# Designing a minibinder for a polymerase beta nucleotidyltransferase domain

The target is a polymerase beta nucleotidyltransferase domain-containing protein from Bacteroidota.

Target sequence: MIHRSLQKYLPQMISLFKKHKVKNAYVFGSAVTGNFNEKSDVDFLVNLNEGLDPVDAGEHLWDLADELEELLNRKIDLLTERSLKNPFFIKELSETKVVIYG

Starting binder sequence: SDRRRLLELVLRFIRAYEAGDPERMREAAREIVEVLRRLGGNIAVLERAVRIIHRLLGGDDEERFRRRMSRVMEAAELLQ

Here is the predicted structure of the unmutated complex.
């Protein structure tokens, strides 16, 4: 379950994910596991739809990150599953991440 | 748009760097400088573009990101 302060933004976050070709999205980090407060960053893991040209994907990720920061009034960190290489981090995410879309 | 163009050029630069092609690196760097000037000359904008491309290429390693960023800045003479 994601932190209560983020739950009220779920409909708007989902709208942004649809706008930016996100197939599915997760929250991880302090928003789901620990000490989350109004100064905490929000960590997202997203998967974009298949077949996007890398430059198109980059543009969507840039715009999505900006729009999420504006919506939530906080710094966010936005990762994709394709960017993950460290098997220990991948395993940790699989155990702690929470689905919010898709 | 200029942000999209910056992303394209950064991708081109990094691919040239990994292929060991310094001429294509320099060509991309010249165009990066031109686009960045139109975007206000802000190094933070370049850094964001490089980080996005770095992550799309499978990078979650901060040291590798800093190396890629340093190479882009060096080729574009932004370290002066």
């Amino acid at each position: 379950m994601i932190h209560r302060s983020l739950q009220k933004y779920l409909p708007q976050m989902i709208s942004l994910f649809k706008k930016h070709k996100v197939k599915n999205a997760y929250v991880f980090g302090s928003a789901v596991t620990g000490n989350f407060n109004e100064k905490s960053d929000v960590d997202f893991l997203v998967n974009l739809n298949e077949g996007l040209d890398p430059v198109d994907a980059g543009e969507h990720l840039w715009d999505l990150a900006d729009e999420l920061e504006e919506l939530l009034n906080r710094k966010i960190d936005l990762l994709t599953e394709r960017s993950l290489k460290n098997p220990f981090f991948i395993k940790e995410l699989s155990e702690t991440k929470v689905v919010i879309y898709g | 748009s200029d942000r999209r163009r910056l992303l394209e050029l950064v991708l081109r630069f990094i691919r040239a760097y990994e292929a060991g092609d310094p001429e294509r690196m320099r060509e991309a760097a010249r165009e990066i400088v031109e686009v960045l000037r139109r975007l206000g000359g802000n190094i933070a904008v370049l850094e964001r573009a490089v980080r996005i491309i770095h992550r799309l290429l499978g990078g979650d390693d901060e040291e590798r990101f800093r190396r890629r960023m340093s190479r882009v800045m060096e080729a574009a003479e932004l370290l002066q």

All structures and outcomes described here come from computer prediction rather than measurement.

## The binder's first and third helices

Problem: With the starting design as the template, what does Arg55Tyr do in the binder's third helix?

Solution: Predicted binding is reduced, so the template stays. Arg55 forms a salt bridge with the target's Asp77, hydrogen-bonds to the backbone of Leu78, and lies against Leu79 and Ser83. Tyrosine keeps only the Leu79 contact. A neutral ring is probably a poor substitute for a flexible, positive side chain beside this acidic strand.

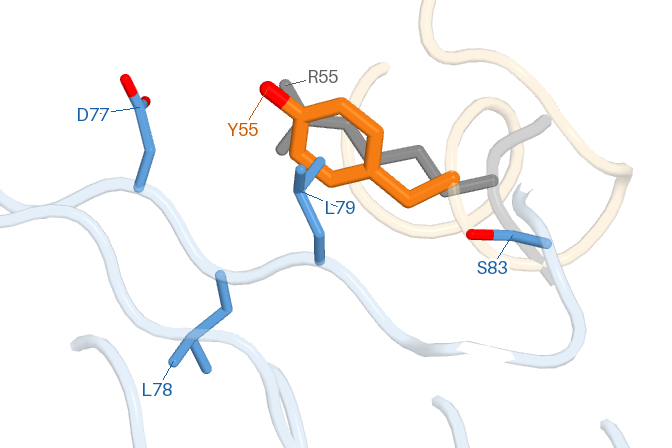
Arg55Tyr is shown with the old side chain in gray, the new one in orange, and target residues Asp77, Leu78, Leu79 and Ser83 in blue. Each close-up shows one of several predicted models, with close polar atoms joined by dashes; the discussion ignores those that don't recur across predictions.

Problem: How does Leu7His, in the binder's first helix, fare?

Solution: This mutant is a poorer predicted binder and is set aside. Leu7 rests against the target's Gly58, Glu59 and Trp62. Histidine keeps the latter two and hydrogen-bonds to Glu59, but loses Gly58, and the surrounding polar contacts rearrange. The patch seems to suit a nonpolar side chain better than a polar ring.

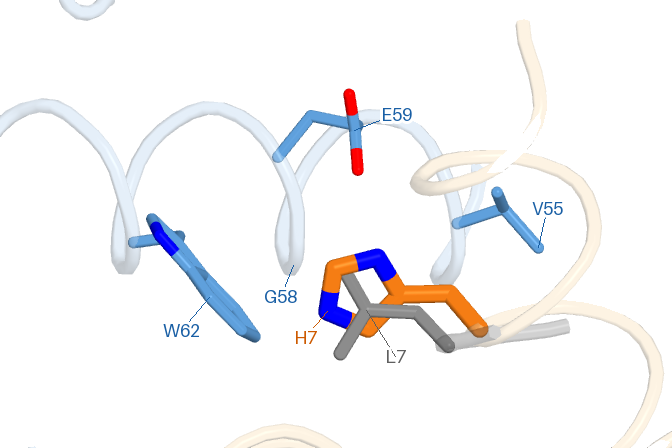
Leu7His is shown with target residues Val55, Gly58, Glu59 and Trp62.

## The rim and the scaffold behind it

Problem: What follows from Val33Gly in the binder's second helix?

Solution: Predicted binding is improved, and this mutant becomes the template. Neither residue makes lasting contact with the target. Elsewhere, binder Ser1 loses its hydrogen bond to target Glu59, and binder Arg4 its salt bridge to target Asp53. These contacts do not explain the gain.

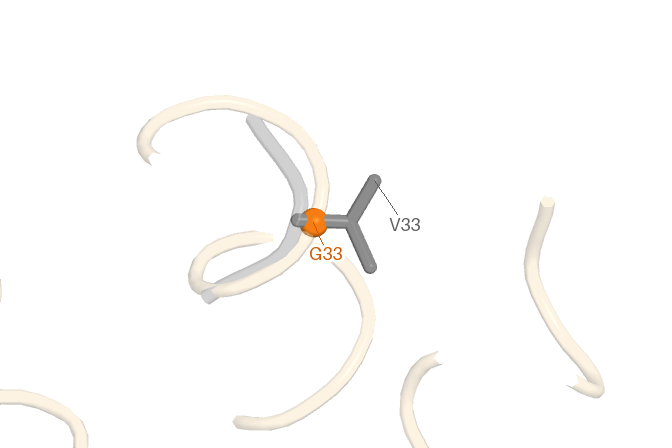
Val33Gly is shown with no target residue close enough to draw.

Problem: Does Leu11Val, in the binder's first helix, make a difference?

Solution: Predicted binding is essentially unchanged, and the template keeps leucine. Both side chains only graze the target's Pro54 and Val55, so the shorter one presumably has little packing to lose.

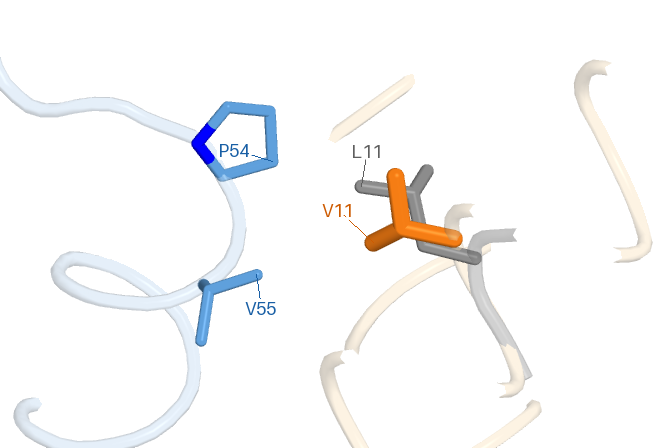
Leu11Val is shown beside target residues Pro54 and Val55.

Problem: What is the effect of Val35Ala in the binder's second helix?

Solution: The replacement is predicted to be harmless, but is not adopted. Neither valine nor alanine engages the target steadily. The hydrogen bond from binder Ser1 to target Glu59 returns without evident benefit.

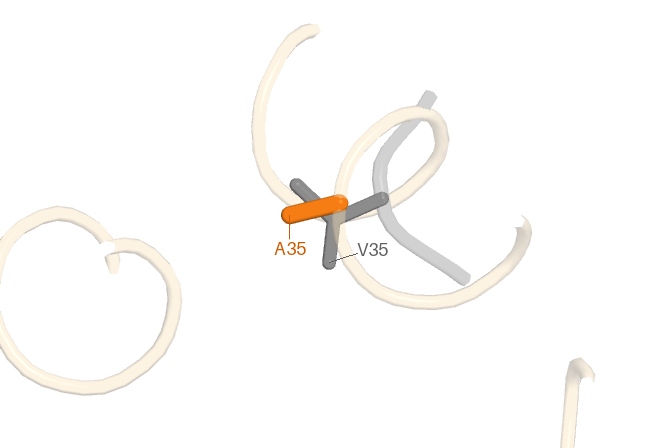
Val35Ala is shown with no target residue within drawing range.

## Around the target's Pro54 to Asp66 helix

Problem: How does the calculation treat Arg48Leu in the binder's third helix?

Solution: It is strongly disfavored, and arginine stays. Arg48 lies against the target's Trp62 and forms a salt bridge with Asp66. Leucine still meets the tryptophan but cannot pair with the aspartate, which suggests that the charge matters greatly here.

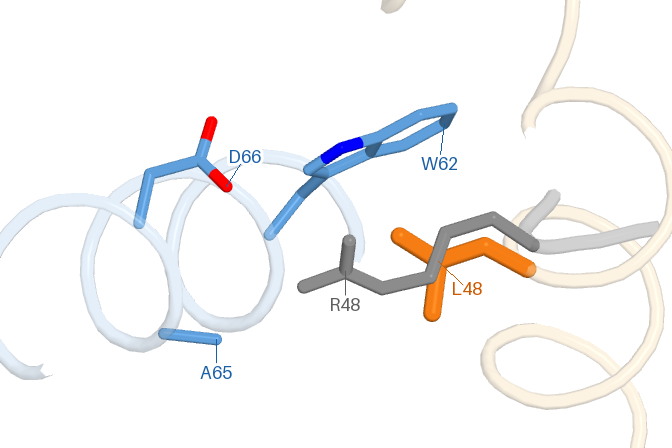
Arg48Leu is shown with target residues Trp62, Ala65 and Asp66.

Problem: What happens with Met73Asp in the binder's fourth helix?

Solution: The mutant is predicted to bind much more weakly and is dropped. Neither residue has a stable target contact, and a regained hydrogen bond from binder Ser1 to target Glu59 cannot explain the loss. Aspartate is charged and a poor helix former, so it may disturb the binder's own fold.

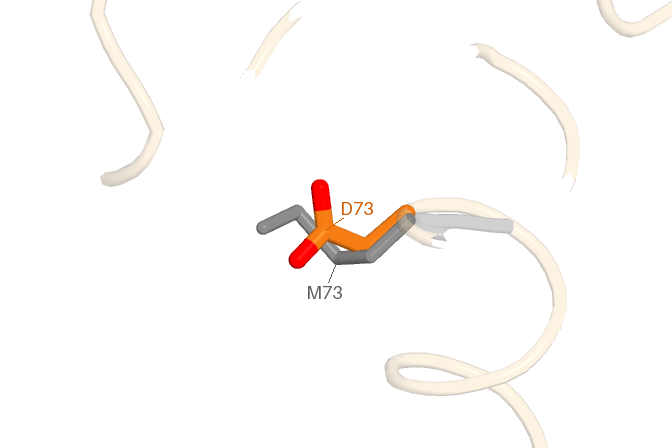
Met73Asp is shown with no target residue near enough to include.

Problem: How does Glu8Gly, in the binder's first helix, compare with the template?

Solution: Predicted binding is about the same, and the template stands. Glu8 leans on the target's Val55, which glycine only brushes, and binder Ser1 again hydrogen-bonds to target Glu59. The glutamate has no salt bridge to the target to lose, and its packing appears dispensable.

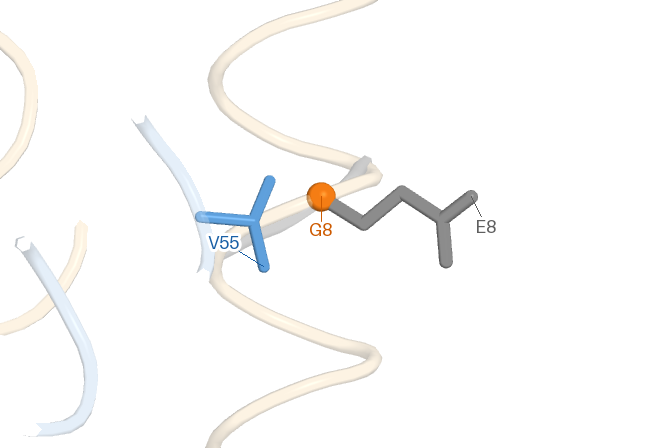
Glu8Gly is shown beside target residue Val55.

Problem: What does Arg3Lys do near the start of the same helix?

Solution: It is predicted to be harmless, though it is not carried forward. Arg3 touches the target's Trp62 and pairs with Asp63 and Asp66. Lysine retains Trp62 and Asp63 but lets go of Asp66. Another long, positive side chain apparently suffices.

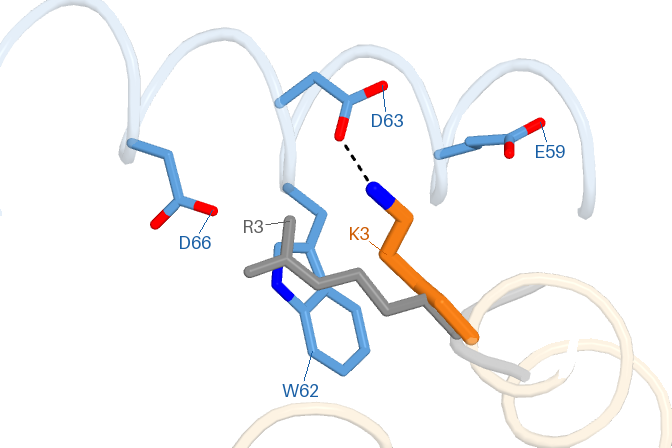
Arg3Lys is shown with target residues Glu59, Trp62, Asp63 and Asp66.

Problem: What about Leu7Lys, one turn further along the binder?

Solution: This is a far poorer predicted binder, and leucine stays. Where Leu7 fits against the target's Gly58, Glu59 and Trp62, the mutant cannot be placed reliably on the target, so its contacts are unknown. Together with the histidine result, this suggests that the site tolerates polarity poorly and a positive charge even less.

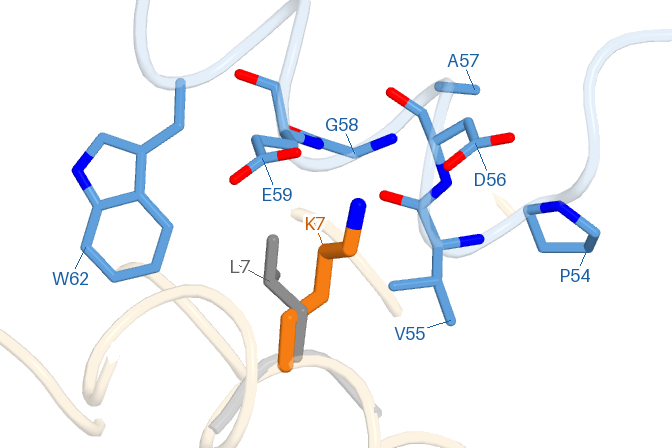
Leu7Lys is laid onto the template's pose, beside target residues Pro54 to Glu59 and Trp62.

Problem: How does Arg15Leu, late in the binder's first helix, turn out?

Solution: The calculation shows no real preference, so the template is retained. Arg15 only skims the target's Pro54, and leucine makes no persistent contact. The position seems to contribute little to the interface.

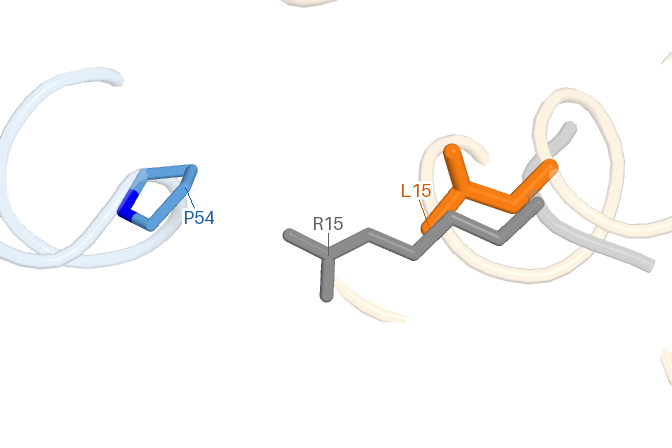
Arg15Leu is shown near target residue Pro54.

Problem: What comes of Leu7Lys/Gly58Gln, in the binder's first helix and the loop after its third?

Solution: Predicted binding is greatly reduced, and neither replacement is kept. In the template, binder Leu7 sits against the target helix, while binder Gly58 lightly touches target Arg82, Ser83 and Lys85. The mutant yields no trustworthy arrangement of the complex. Leu7Lys behaves this way alone and is the likely cause; the glutamine does not rescue it, and its own effect is unknown.

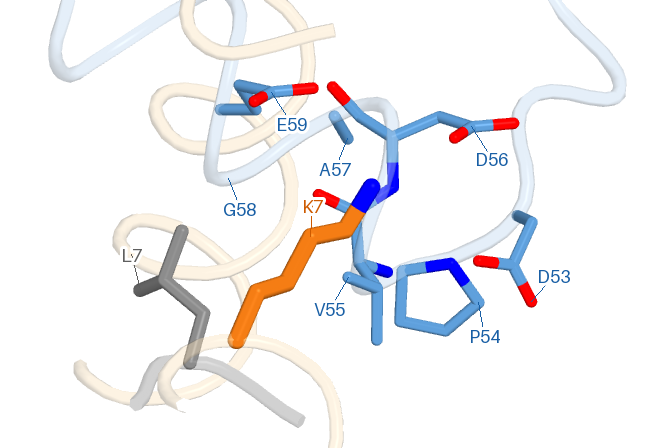
Leu7Lys from the double mutant is overlaid on the template's pose, with target residues Asp53 to Glu59.

## The edges near the target's Pro54 and Lys85

Problem: What does Leu11Met/Asp60Pro do, again in the binder's first helix and that loop?

Solution: The pair is disfavored by the calculation and is discarded. Methionine makes fuller contact with the target's Pro54 than leucine does. Asp60, however, lies along target Ser83, Leu84 and Lys85, with hydrogen bonds to the backbones of Ser83 and Lys85, whereas proline merely grazes Lys85. Proline restricts the backbone and lacks an amide hydrogen, so it plausibly spoils this fit, although neither replacement is tested alone.

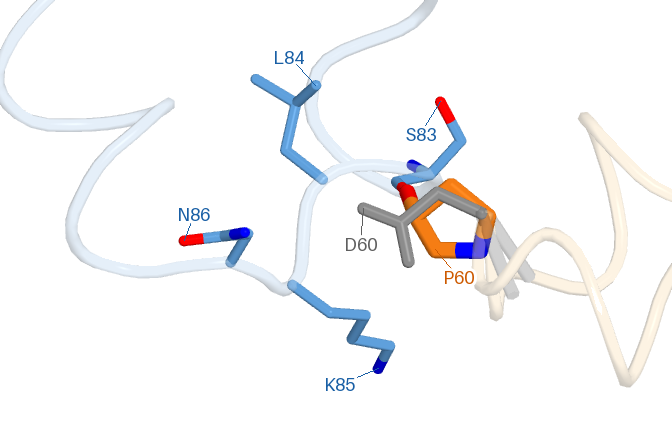
Asp60Pro is shown with target residues Ser83, Leu84, Lys85 and Asn86.

Problem: What is the result of His54Tyr in the binder's third helix?

Solution: The mutant is predicted to bind more tightly and becomes the template, with Val33Gly retained. Neither ring contacts the target consistently, and binder Asp60 ceases to rest on target Leu84. The contacts leave this improvement unexplained.

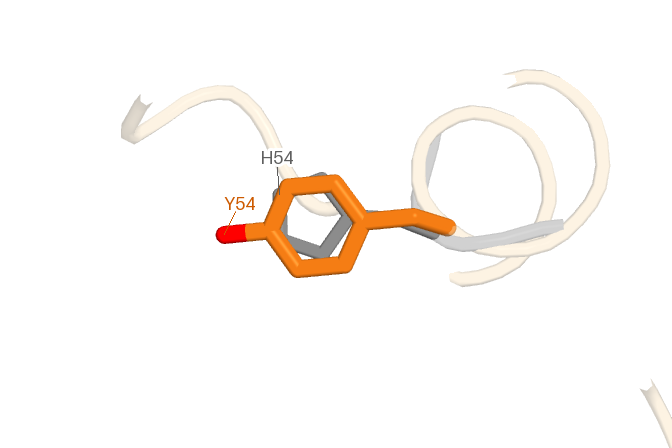
His54Tyr is shown with no target residue close enough to appear.

Problem: How does Leu11Val/Pro22Glu, in the binder's first and second helices, fare?

Solution: The pair is predicted to be helpful, and both replacements join the template. Leu11, which by now rests on the target's Pro54, gives way to a valine that only brushes Pro54 and Val55. Binder position 22 has no lasting target contact before or after.

Elsewhere, binder Ile52 reaches target Leu61, and binder Arg55 gains a backbone hydrogen bond to target Thr80. Binder Arg3 trades target Asp66 for Glu59, binder Leu7 loses target Gly58, and binder Asp60 loses its hydrogen bond to target Lys85. Removing a proline may let the helices settle differently. Still, Leu11Val is neutral only on an earlier template and Pro22Glu is never tried alone, so the credit stays with the pair.

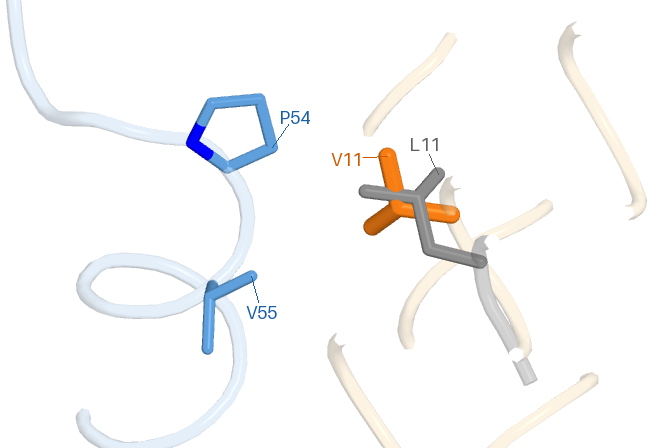
Leu11Val from the double mutant is shown with target residues Pro54 and Val55.

## Beside the target's Trp62 and Asp66

Problem: What does Arg48Leu do in the third helix of this template?

Solution: It is predicted to be very harmful and is rejected. As before, leucine keeps the contact with target Trp62 and loses the salt bridge to Asp66. Binder Arg3 switches from target Glu59 to Asp66, but that pairing evidently cannot stand in for the one made by Arg48.

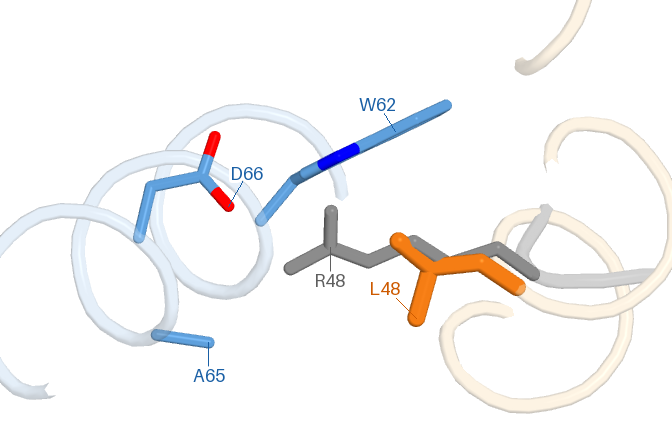
Arg48Leu is shown on the updated template with target residues Trp62, Ala65 and Asp66.

## The whole interface

The best design carries Leu11Val/Pro22Glu/Val33Gly/His54Tyr and is a far better predicted binder than the start, with a confidently modelled interface.

Final binder sequence: SDRRRLLELVVRFIRAYEAGDEERMREAAREIGEVLRRLGGNIAVLERAVRIIYRLLGGDDEERFRRRMSRVMEAAELLQ

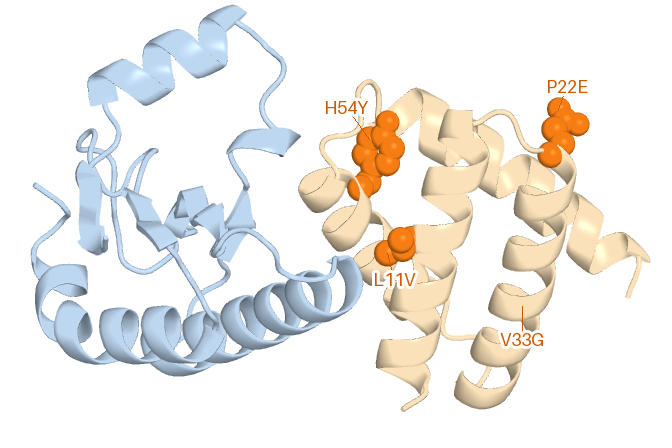
The final complex is shown with the target in pale blue, the binder in pale orange, and side chains that differ from the start as orange spheres.

The predictions favor a binder that surrounds the target's Trp62 with nonpolar surface and meets nearby acidic residues with positive charges. Binder Leu7, Val45, Ala49 and Ile52 cover the tryptophan, while Leu56 extends the packing to target Pro54, Ala57 and Leu61. Of these binder positions only 7 is varied, and it prefers leucine to histidine or lysine.

Around that center, the calculation favors binder Arg48 facing target Asp66 and binder Arg55 facing the Asp77 strand. Binder position 3 accepts arginine or lysine, and the untested Arg4 pairs with target Asp56 and Glu59. Binder positions 8, 11, 15 and 35 tolerate the single replacements tried, and the gains at 33 and 54 show that residues without steady target contact can matter.

The predictions argue against polar or charged side chains at binder position 7, losing the arginine at 48 or 55, aspartate at 73 and, less certainly, proline at 60.